# Reshaping a minibinder for a Hymenobacter PRC-barrel protein

The target was a PRC-barrel domain-containing protein from Hymenobacter.

Target sequence: MEPVINLRRLRDLPDFEVADGYPDVRGWAVRGATGTALGTVSELLVDADAEQVRYLDAQLTGAPEPKRVLLPLHLAVLDAEARSVFIPSLTDAAVVAYPIYAEELLTPAYAAAMRQALGEAL

Starting binder sequence: QSLAEEDAEFARLSPEEQLRRFRRWLERMFRRGVRQFLPMRRKNSRRRGRRDPGEGPLSEEELEGLAPLFAIIRLIREVDAALAQ

Co-folded model of the target and the binder:
Amino acid sequence: MEPVINLRRLRDLPDFEVADGYPDVRGWAVRGATGTALGTVSELLVDADAEQVRYLDAQLTGAPEPKRVLLPLHLAVLDAEARSVFIPSLTDAAVVAYPIYAEELLTPAYAAAMRQALGEAL
Amino acid sequence: QSLAEEDAEFARLSPEEQLRRFRRWLERMFRRGVRQFLPMRRKNSRRRGRRDPGEGPLSEEELEGLAPLFAIIRLIREVDAALAQ
């Protein structure tokens, strides 16, 4: 299955870093619709051609069971004071429905399931 | 102070105080706006890719970033309804 976007992990791009003036959000808390911490950002997924972070690889620990997920950056608000990535569309229901990220690629199937889990909040 | 300590302090507040504090936080996030991108740069480079970042009209990507604002507004409405009880 071909990936939707050719993403690279920032750790695999040793010549690159987050640009000055912007936060490297690895290690920041993830917060959803209730404002409580749901997990932690573990890695940044980069569109190397655009030189932009597109997704956050996060470990959610507050759901009924732990799960690794990709979170789209464009739905997030970054709060440096709280060292937190806030995704207001990430409701308790969205967390339950969210697809587990088990592969290193963003497949069309995963992207569709992600949109379905988050789209109910739109 | 760690995030865990702040969350524990929050948990000790009354339900009404929790809602009011969360509402203030939502308002702050809404005003911060929606520029949710993290550009990369090459290490040891003295050149940036653009001299005047942010110049020009909003891209389609920046306009698509308005979705978090709609979700924040919905959350504020839910908090206000809960506070009115």

Nothing was measured in a lab: the structures and the verdict on each change were all computed predictions.

## The binder's second and third helices

The first step changed binder glutamine 36 to histidine and leucine 75 to tyrosine. Gln36 had rested against target Leu73, His74 and Ala76, and the binder's Leu75 against target Ala33 and Pro88. The variant was predicted to bind far worse, so the starting design remained the current lead. The model could not place it reliably. A bulky ring may have crowded either site, but the effects could not be separated.

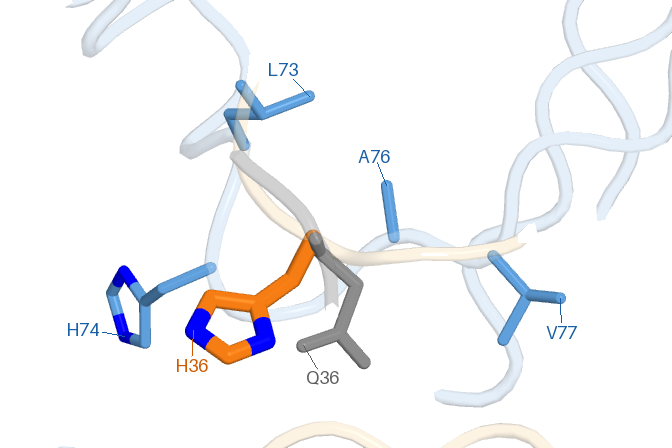
Binder glutamine 36 to histidine near target Leu73, His74 and Ala76, with the old side chain gray, the new one orange and target residues blue. Here and below, any dashes link polar atoms that lie close in one sampled model; the text counts only contacts that most of the models share.

Next came phenylalanine 22 to isoleucine, phenylalanine 37 to glycine, arginine 41 to asparagine and leucine 75 to isoleucine. On the target, Phe22 had touched Ala33 through Gly35, Phe37 had met Tyr22 and Gln52, and Arg41 had formed salt bridges with Glu17 and Asp20; the leucine lay as before. The calculation strongly disfavored this set and found no dependable binding arrangement. Lost aromatic packing or a helix loosened by glycine could have contributed.

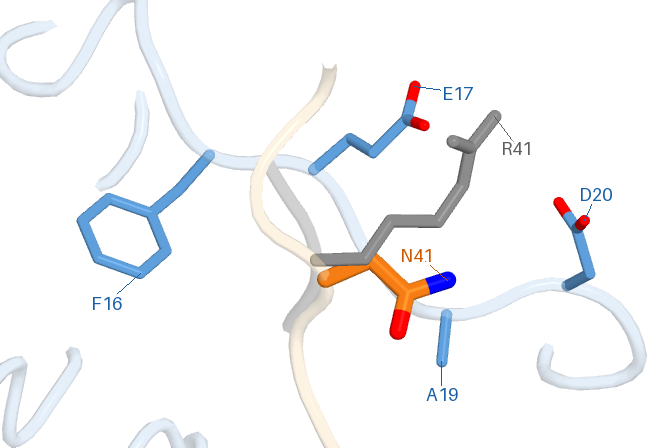
Binder arginine 41 to asparagine, beside target Glu17, Ala19 and Asp20.

The third step paired glutamine 36 to alanine, beside target Leu73, His74 and Ala76, with alanine 71 to valine, on target Pro88. Predicted binding was about unchanged, and the pair was not kept. Ala36 still touched target Leu73 and Ala76, reached Leu78 and made a backbone hydrogen bond with Ala76, while Val71 stayed on the proline. The glutamine side chain therefore seemed dispensable.

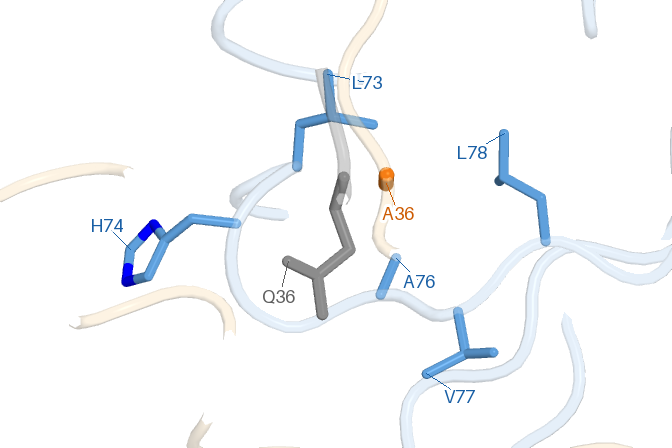
Binder glutamine 36 to alanine, among target Leu73, Ala76 and Leu78.

Leucine 38 to glutamine was then combined with leucine 75 to arginine. Leu38 had nestled among target Tyr22, Pro23, Val25, Val53, Leu73 and Leu78, while the other leucine covered target Ala33 and Pro88. By the model, this binder was far less likely to bind. No trustworthy complex emerged, plausibly because polar groups give up favorable interactions with water when pressed against nonpolar surfaces.

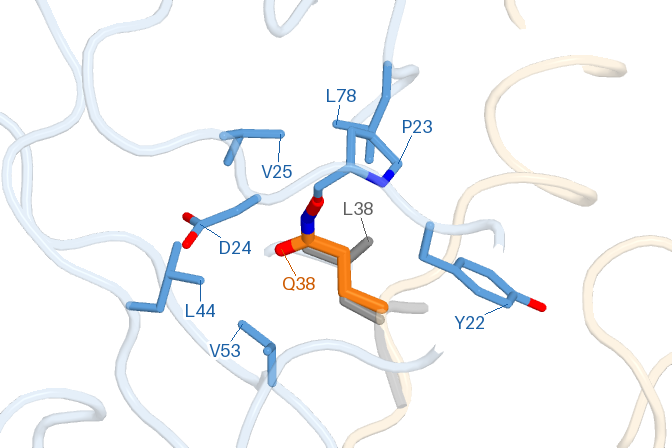
Binder leucine 38 to glutamine, with target Tyr22, Val25, Val53 and Leu78.

The fifth step changed arginine 74 to alanine, at a position with no consistent target contact. The prediction barely moved, and the current lead stood. Alanine made no lasting contact either, suggesting that this position contributed little.

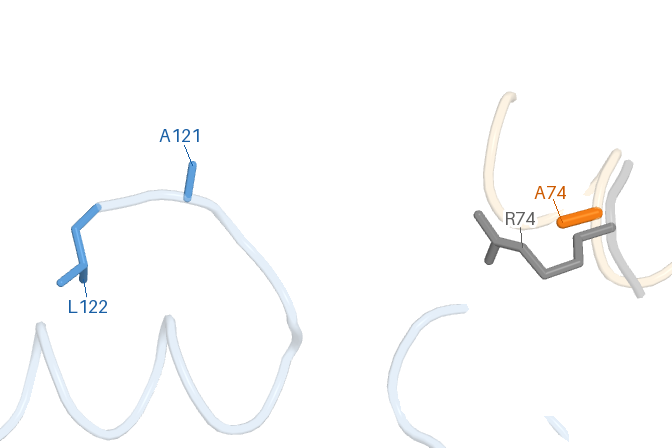
Binder arginine 74 to alanine, with target Ala121 and Leu122.

Arginine 32 to alanine removed a side chain that had hydrogen-bonded to the backbone of target Leu78 and formed a salt bridge with target Asp79. The calculation was indifferent, and arginine stayed. Ala32 only grazed target Val77, but binder Arg47 gained a salt bridge with target Glu51. That may have compensated, or the original bonds may have been worth little in competition with water.

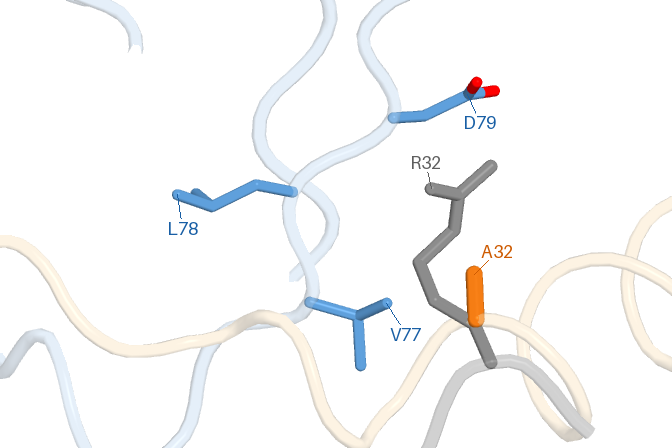
Binder arginine 32 to alanine, beside target Val77, Leu78 and Asp79.

The following step joined leucine 26 to valine with lysine 43 to tyrosine. Leu26 had leaned on target Phe86, and Lys43 had run along target Pro14 through Glu17, hydrogen-bonding to the backbone. Predicted binding fell sharply, leaving no reliable structure to inspect. Valine is shorter than leucine and less comfortable in a helix, which offered one explanation, though the tyrosine could also have been responsible.

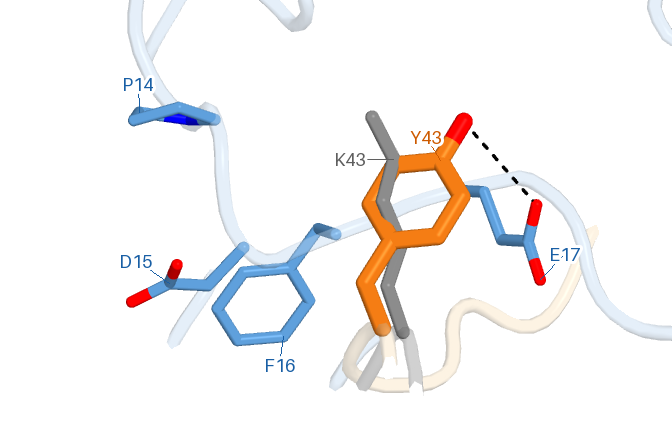
Binder lysine 43 to tyrosine, along target Pro14 through Glu17.

Arginine 74 to lysine revisited the position that lacked a steady partner. The variant was about as likely to bind as the current lead, by the model, and was not adopted. Lysine also failed to engage the target, so this site appeared insensitive to whether its charge was kept.

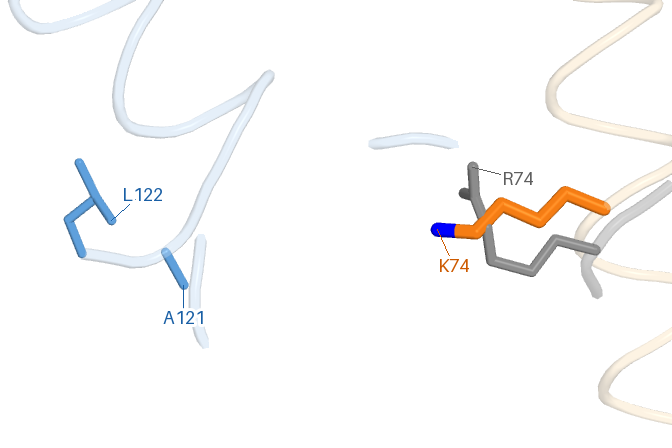
Binder arginine 74 to lysine, with target Ala121 and Leu122.

## Around the target's Arg31 and Phe86 strands

In the binder's first helix, leucine 3 to alanine trimmed a residue that had touched target Ala82. This made no real difference to predicted binding, and leucine was retained. Ala3 merely brushed target Arg31, implying that the original contact was peripheral.

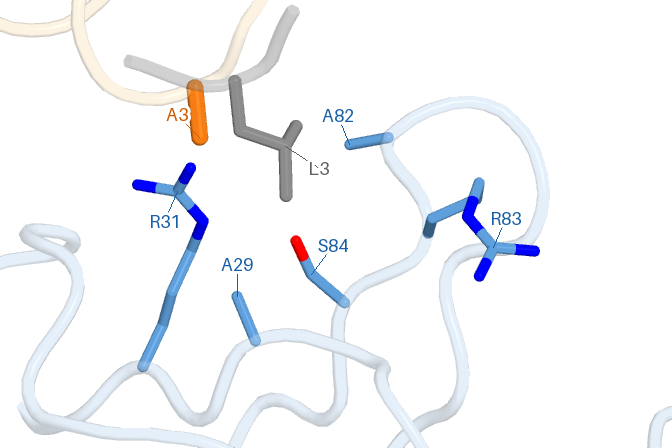
Binder leucine 3 to alanine, near target Arg31 and Ala82.

The tenth step changed tryptophan 25 to phenylalanine. Trp25 had hydrogen-bonded to target Asp79 and lain against target Phe86. The mutant was predicted to bind better and became the current lead. Phe25 kept the aromatic contact without the hydrogen bond, and binder Arg28 lost its salt bridge with target Asp79. No added contact explained the gain; perhaps the smaller ring simply fitted more easily.

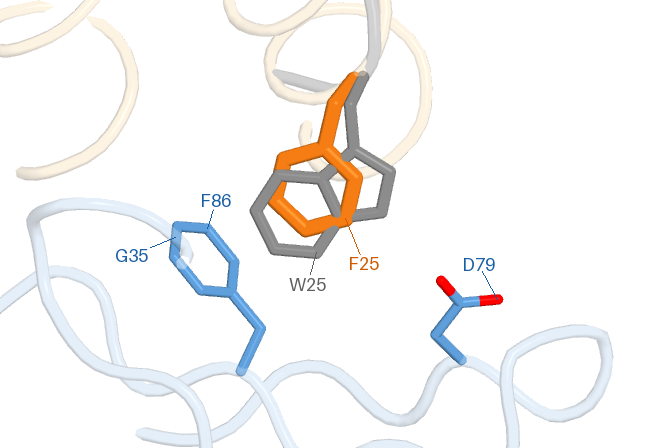
Binder tryptophan 25 to phenylalanine, with target Gly35, Asp79 and Phe86.

On that background came phenylalanine 25 to serine, glycine 33 to proline, phenylalanine 37 to methionine and isoleucine 72 to valine. Phe25 and Ile72 had shared target Phe86, with Ile72 also on target Pro88. Gly33 had skimmed target Val77, and Phe37 had met target Tyr22 and Gln52. The combination was heavily disfavored, and its placement was uncertain. Thinner packing around Phe86 and a proline within the second helix were both plausible causes.

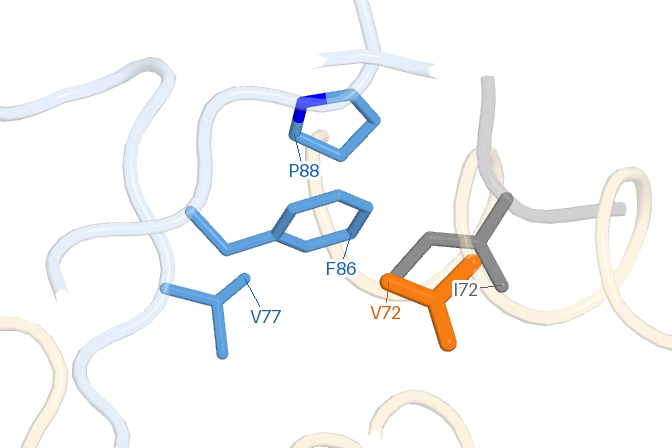
Binder isoleucine 72 to valine, beside target Val77, Phe86 and Pro88.

Another step combined leucine 3 to arginine, leucine 26 to histidine, lysine 43 to arginine and leucine 75 to arginine. In the current lead, these had respectively touched the target at Ala29, at Phe86, along Pro14 through Glu17, and at Ala33 and Pro88. The model judged binding far less likely and offered no convincing complex. Polar replacements for binder Leu26 and Leu75 may have spoiled the hydrophobic face, although neither was tested alone.

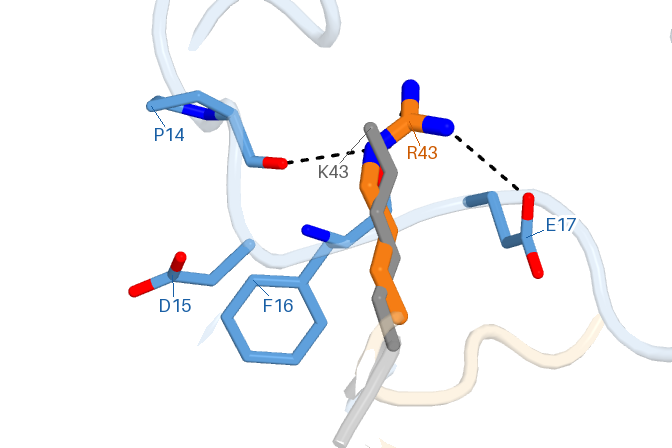
Binder lysine 43 to arginine, along target Pro14 through Glu17.

## The two ends of the second helix

Methionine 40 to tyrosine came together with arginine 41 to leucine. Met40 had been tucked among target residues including Leu10, Phe16, Val18 and Val46, while Arg41 had paired with target Glu17 and Asp20. This variant was predicted to bind far better and took over as the current lead.

Surprisingly, neither new residue held a steady contact. The binder shifted, bringing its Phe25 against target Gly35, its Arg32 against target Asp79 and its Pro68 against target Val77. Some contacts disappeared, including the salt bridge from binder Asp7 to target Arg31. The benefit may have come from this new seating, but local contacts did not explain it, and neither mutation could be credited alone.

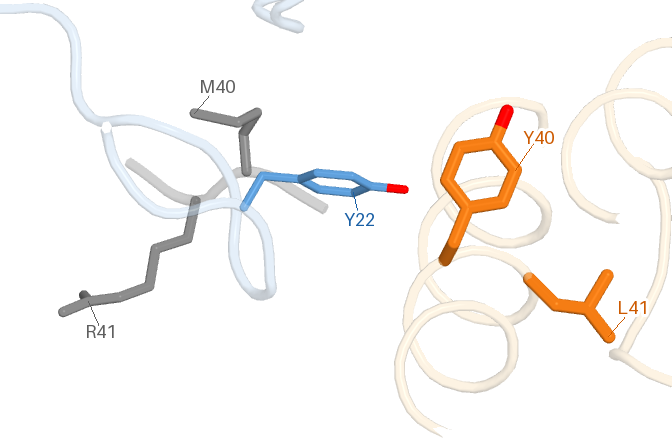
Binder methionine 40 to tyrosine and arginine 41 to leucine near target Tyr22, with the old binder laid onto the new pose.

Phenylalanine 22 to histidine altered a ring that now rested on target Thr34. The calculation rated the two designs alike, so the current lead stayed. His22 preserved the contact and added hydrogen bonds to the backbone of target Ala33 and Thr34. These may only have repaid the cost of drawing a polar ring out of water.

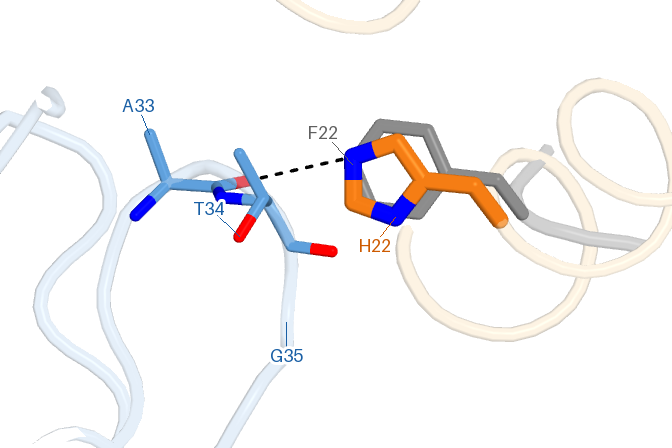
Binder phenylalanine 22 to histidine, beside target Ala33, Thr34 and Gly35.

The next step introduced phenylalanine 25 to aspartate, leucine 26 to lysine, arginine 32 to proline and lysine 43 to serine. Phe25 and Leu26 had covered target Phe86, Arg32 had formed salt bridges with target Asp79 and Glu81, and Lys43 no longer had a steady partner. Predicted binding was far worse, with no well-defined complex. Charges against an aromatic surface probably hurt, as might proline, which cannot donate a helix's usual backbone hydrogen bond.

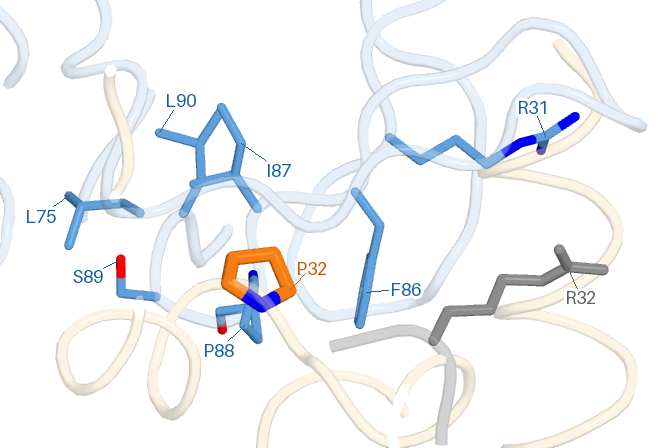
Binder arginine 32 to proline, with the variant laid onto the earlier design's pose and target Arg31, Leu75, Phe86 and Pro88 drawn.

## The target loops around the interface

Phenylalanine 22 to histidine returned alongside proline 39 to phenylalanine, tyrosine 40 to methionine and alanine 71 to arginine. Phe22 had touched target Thr34 and Ala71 target Pro88, whereas Pro39 and Tyr40 had lacked stable contacts. The calculation favored this set, making it the current lead.

His22 again hydrogen-bonded to the target backbone. Phe39 lay against target Gly21 and Tyr22, Met40 just brushed that tyrosine, and Arg71 stretched across target Pro88 and Ser89. Since histidine alone had been neutral, the wider coverage by Phe39 or Arg71 was a reasonable explanation, as was removing a proline from the helix.

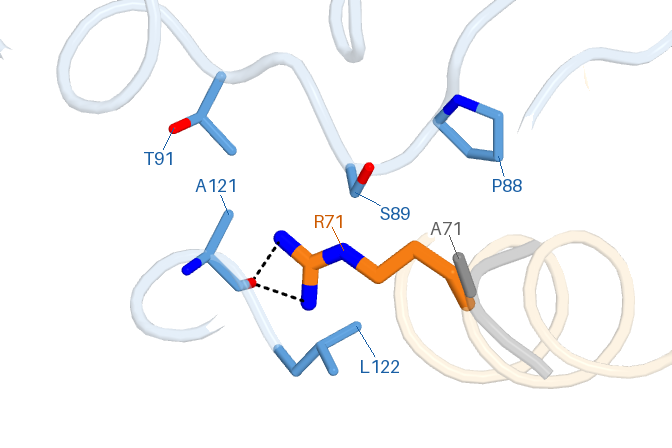
Binder alanine 71 to arginine, near target Pro88, Ser89 and Thr91.

Then came leucine 3 to valine, aspartate 7 to leucine, arginine 32 to glutamate and alanine 67 to glutamine. Leu3 had touched target Ala37, Asp7 had no regular partner, Arg32 had paired with target Asp79 and Glu81, and Ala67 had scarcely reached target Leu75. Binding was predicted to be much the same, and the set was left behind. Val3 kept its contact, Leu7 met target Thr36 and Gln67 settled against target Leu75, while Glu32 lost the salt bridges. Either gains offset losses, or these contacts all mattered little.

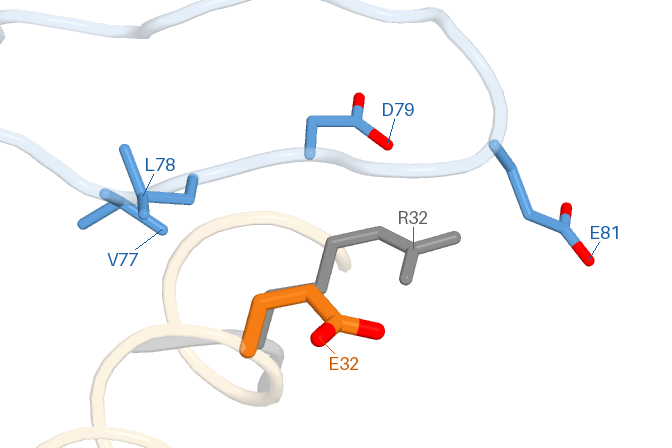
Binder arginine 32 to glutamate, with target Val77, Leu78, Asp79 and Glu81.

Leucine 3 to phenylalanine and arginine 71 to tryptophan replaced residues lying on target Ala37 and on target Pro88 and Ser89, respectively. The model showed no clear preference, and the current lead was retained. Both rings kept the same partners, and binder Pro68 regained target Val77. These sites apparently tolerated bulk without rewarding it.

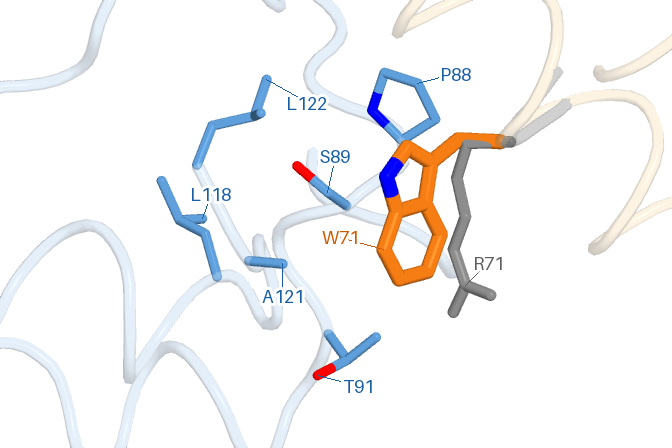
Binder arginine 71 to tryptophan, near target Pro88, Ser89 and Thr91.

## The interface as a whole

The best design came from the sixteenth step and was predicted to bind far better than the start, with a confidently modelled interface. It carried phenylalanine 22 to histidine, tryptophan 25 to phenylalanine, proline 39 to phenylalanine, arginine 41 to leucine and alanine 71 to arginine; position 40 had returned to methionine.

Final binder sequence: QSLAEEDAEFARLSPEEQLRRHRRFLERMFRRGVRQFLFMLRKNSRRRGRRDPGEGPLSEEELEGLAPLFRIIRLIREVDAALAQ

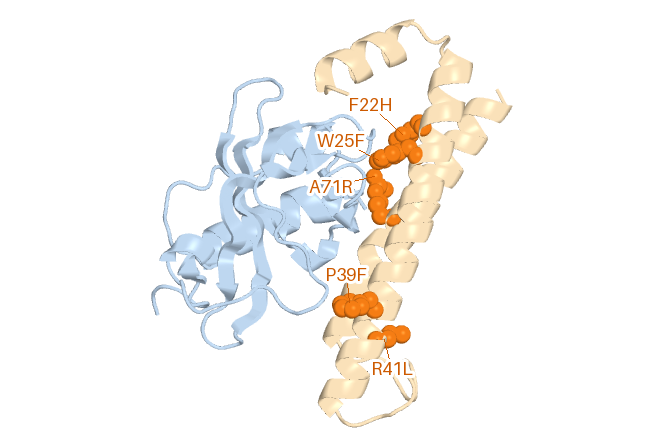
The final complex, with the target pale blue, the binder pale orange and side chains that differ from the start as orange spheres.

The predictions favored a hydrophobic binder face over target Phe86, Pro88 and Ala33, built from binder Phe25, Leu26, Met29, Pro68, Ile72 and Leu75. Phenylalanine in place of tryptophan at 25 was the only gain traced to a single mutation. Around that core, the favored combination had histidine at 22 by the target's Thr34 loop, an aromatic ring at 39 on target Tyr22, leucine at 41 and a long side chain at 71 reaching target Ser89.

Binder positions 3 and 74 were permissive, and salt bridges to target Asp79 appeared expendable. The calculation disfavored every combination that shortened binder Leu26 or Ile72, replaced binder Leu75, put polar side chains at 25 or 26, or added proline to the second helix. Although none of these was tested alone, they were the changes the predictions suggested avoiding.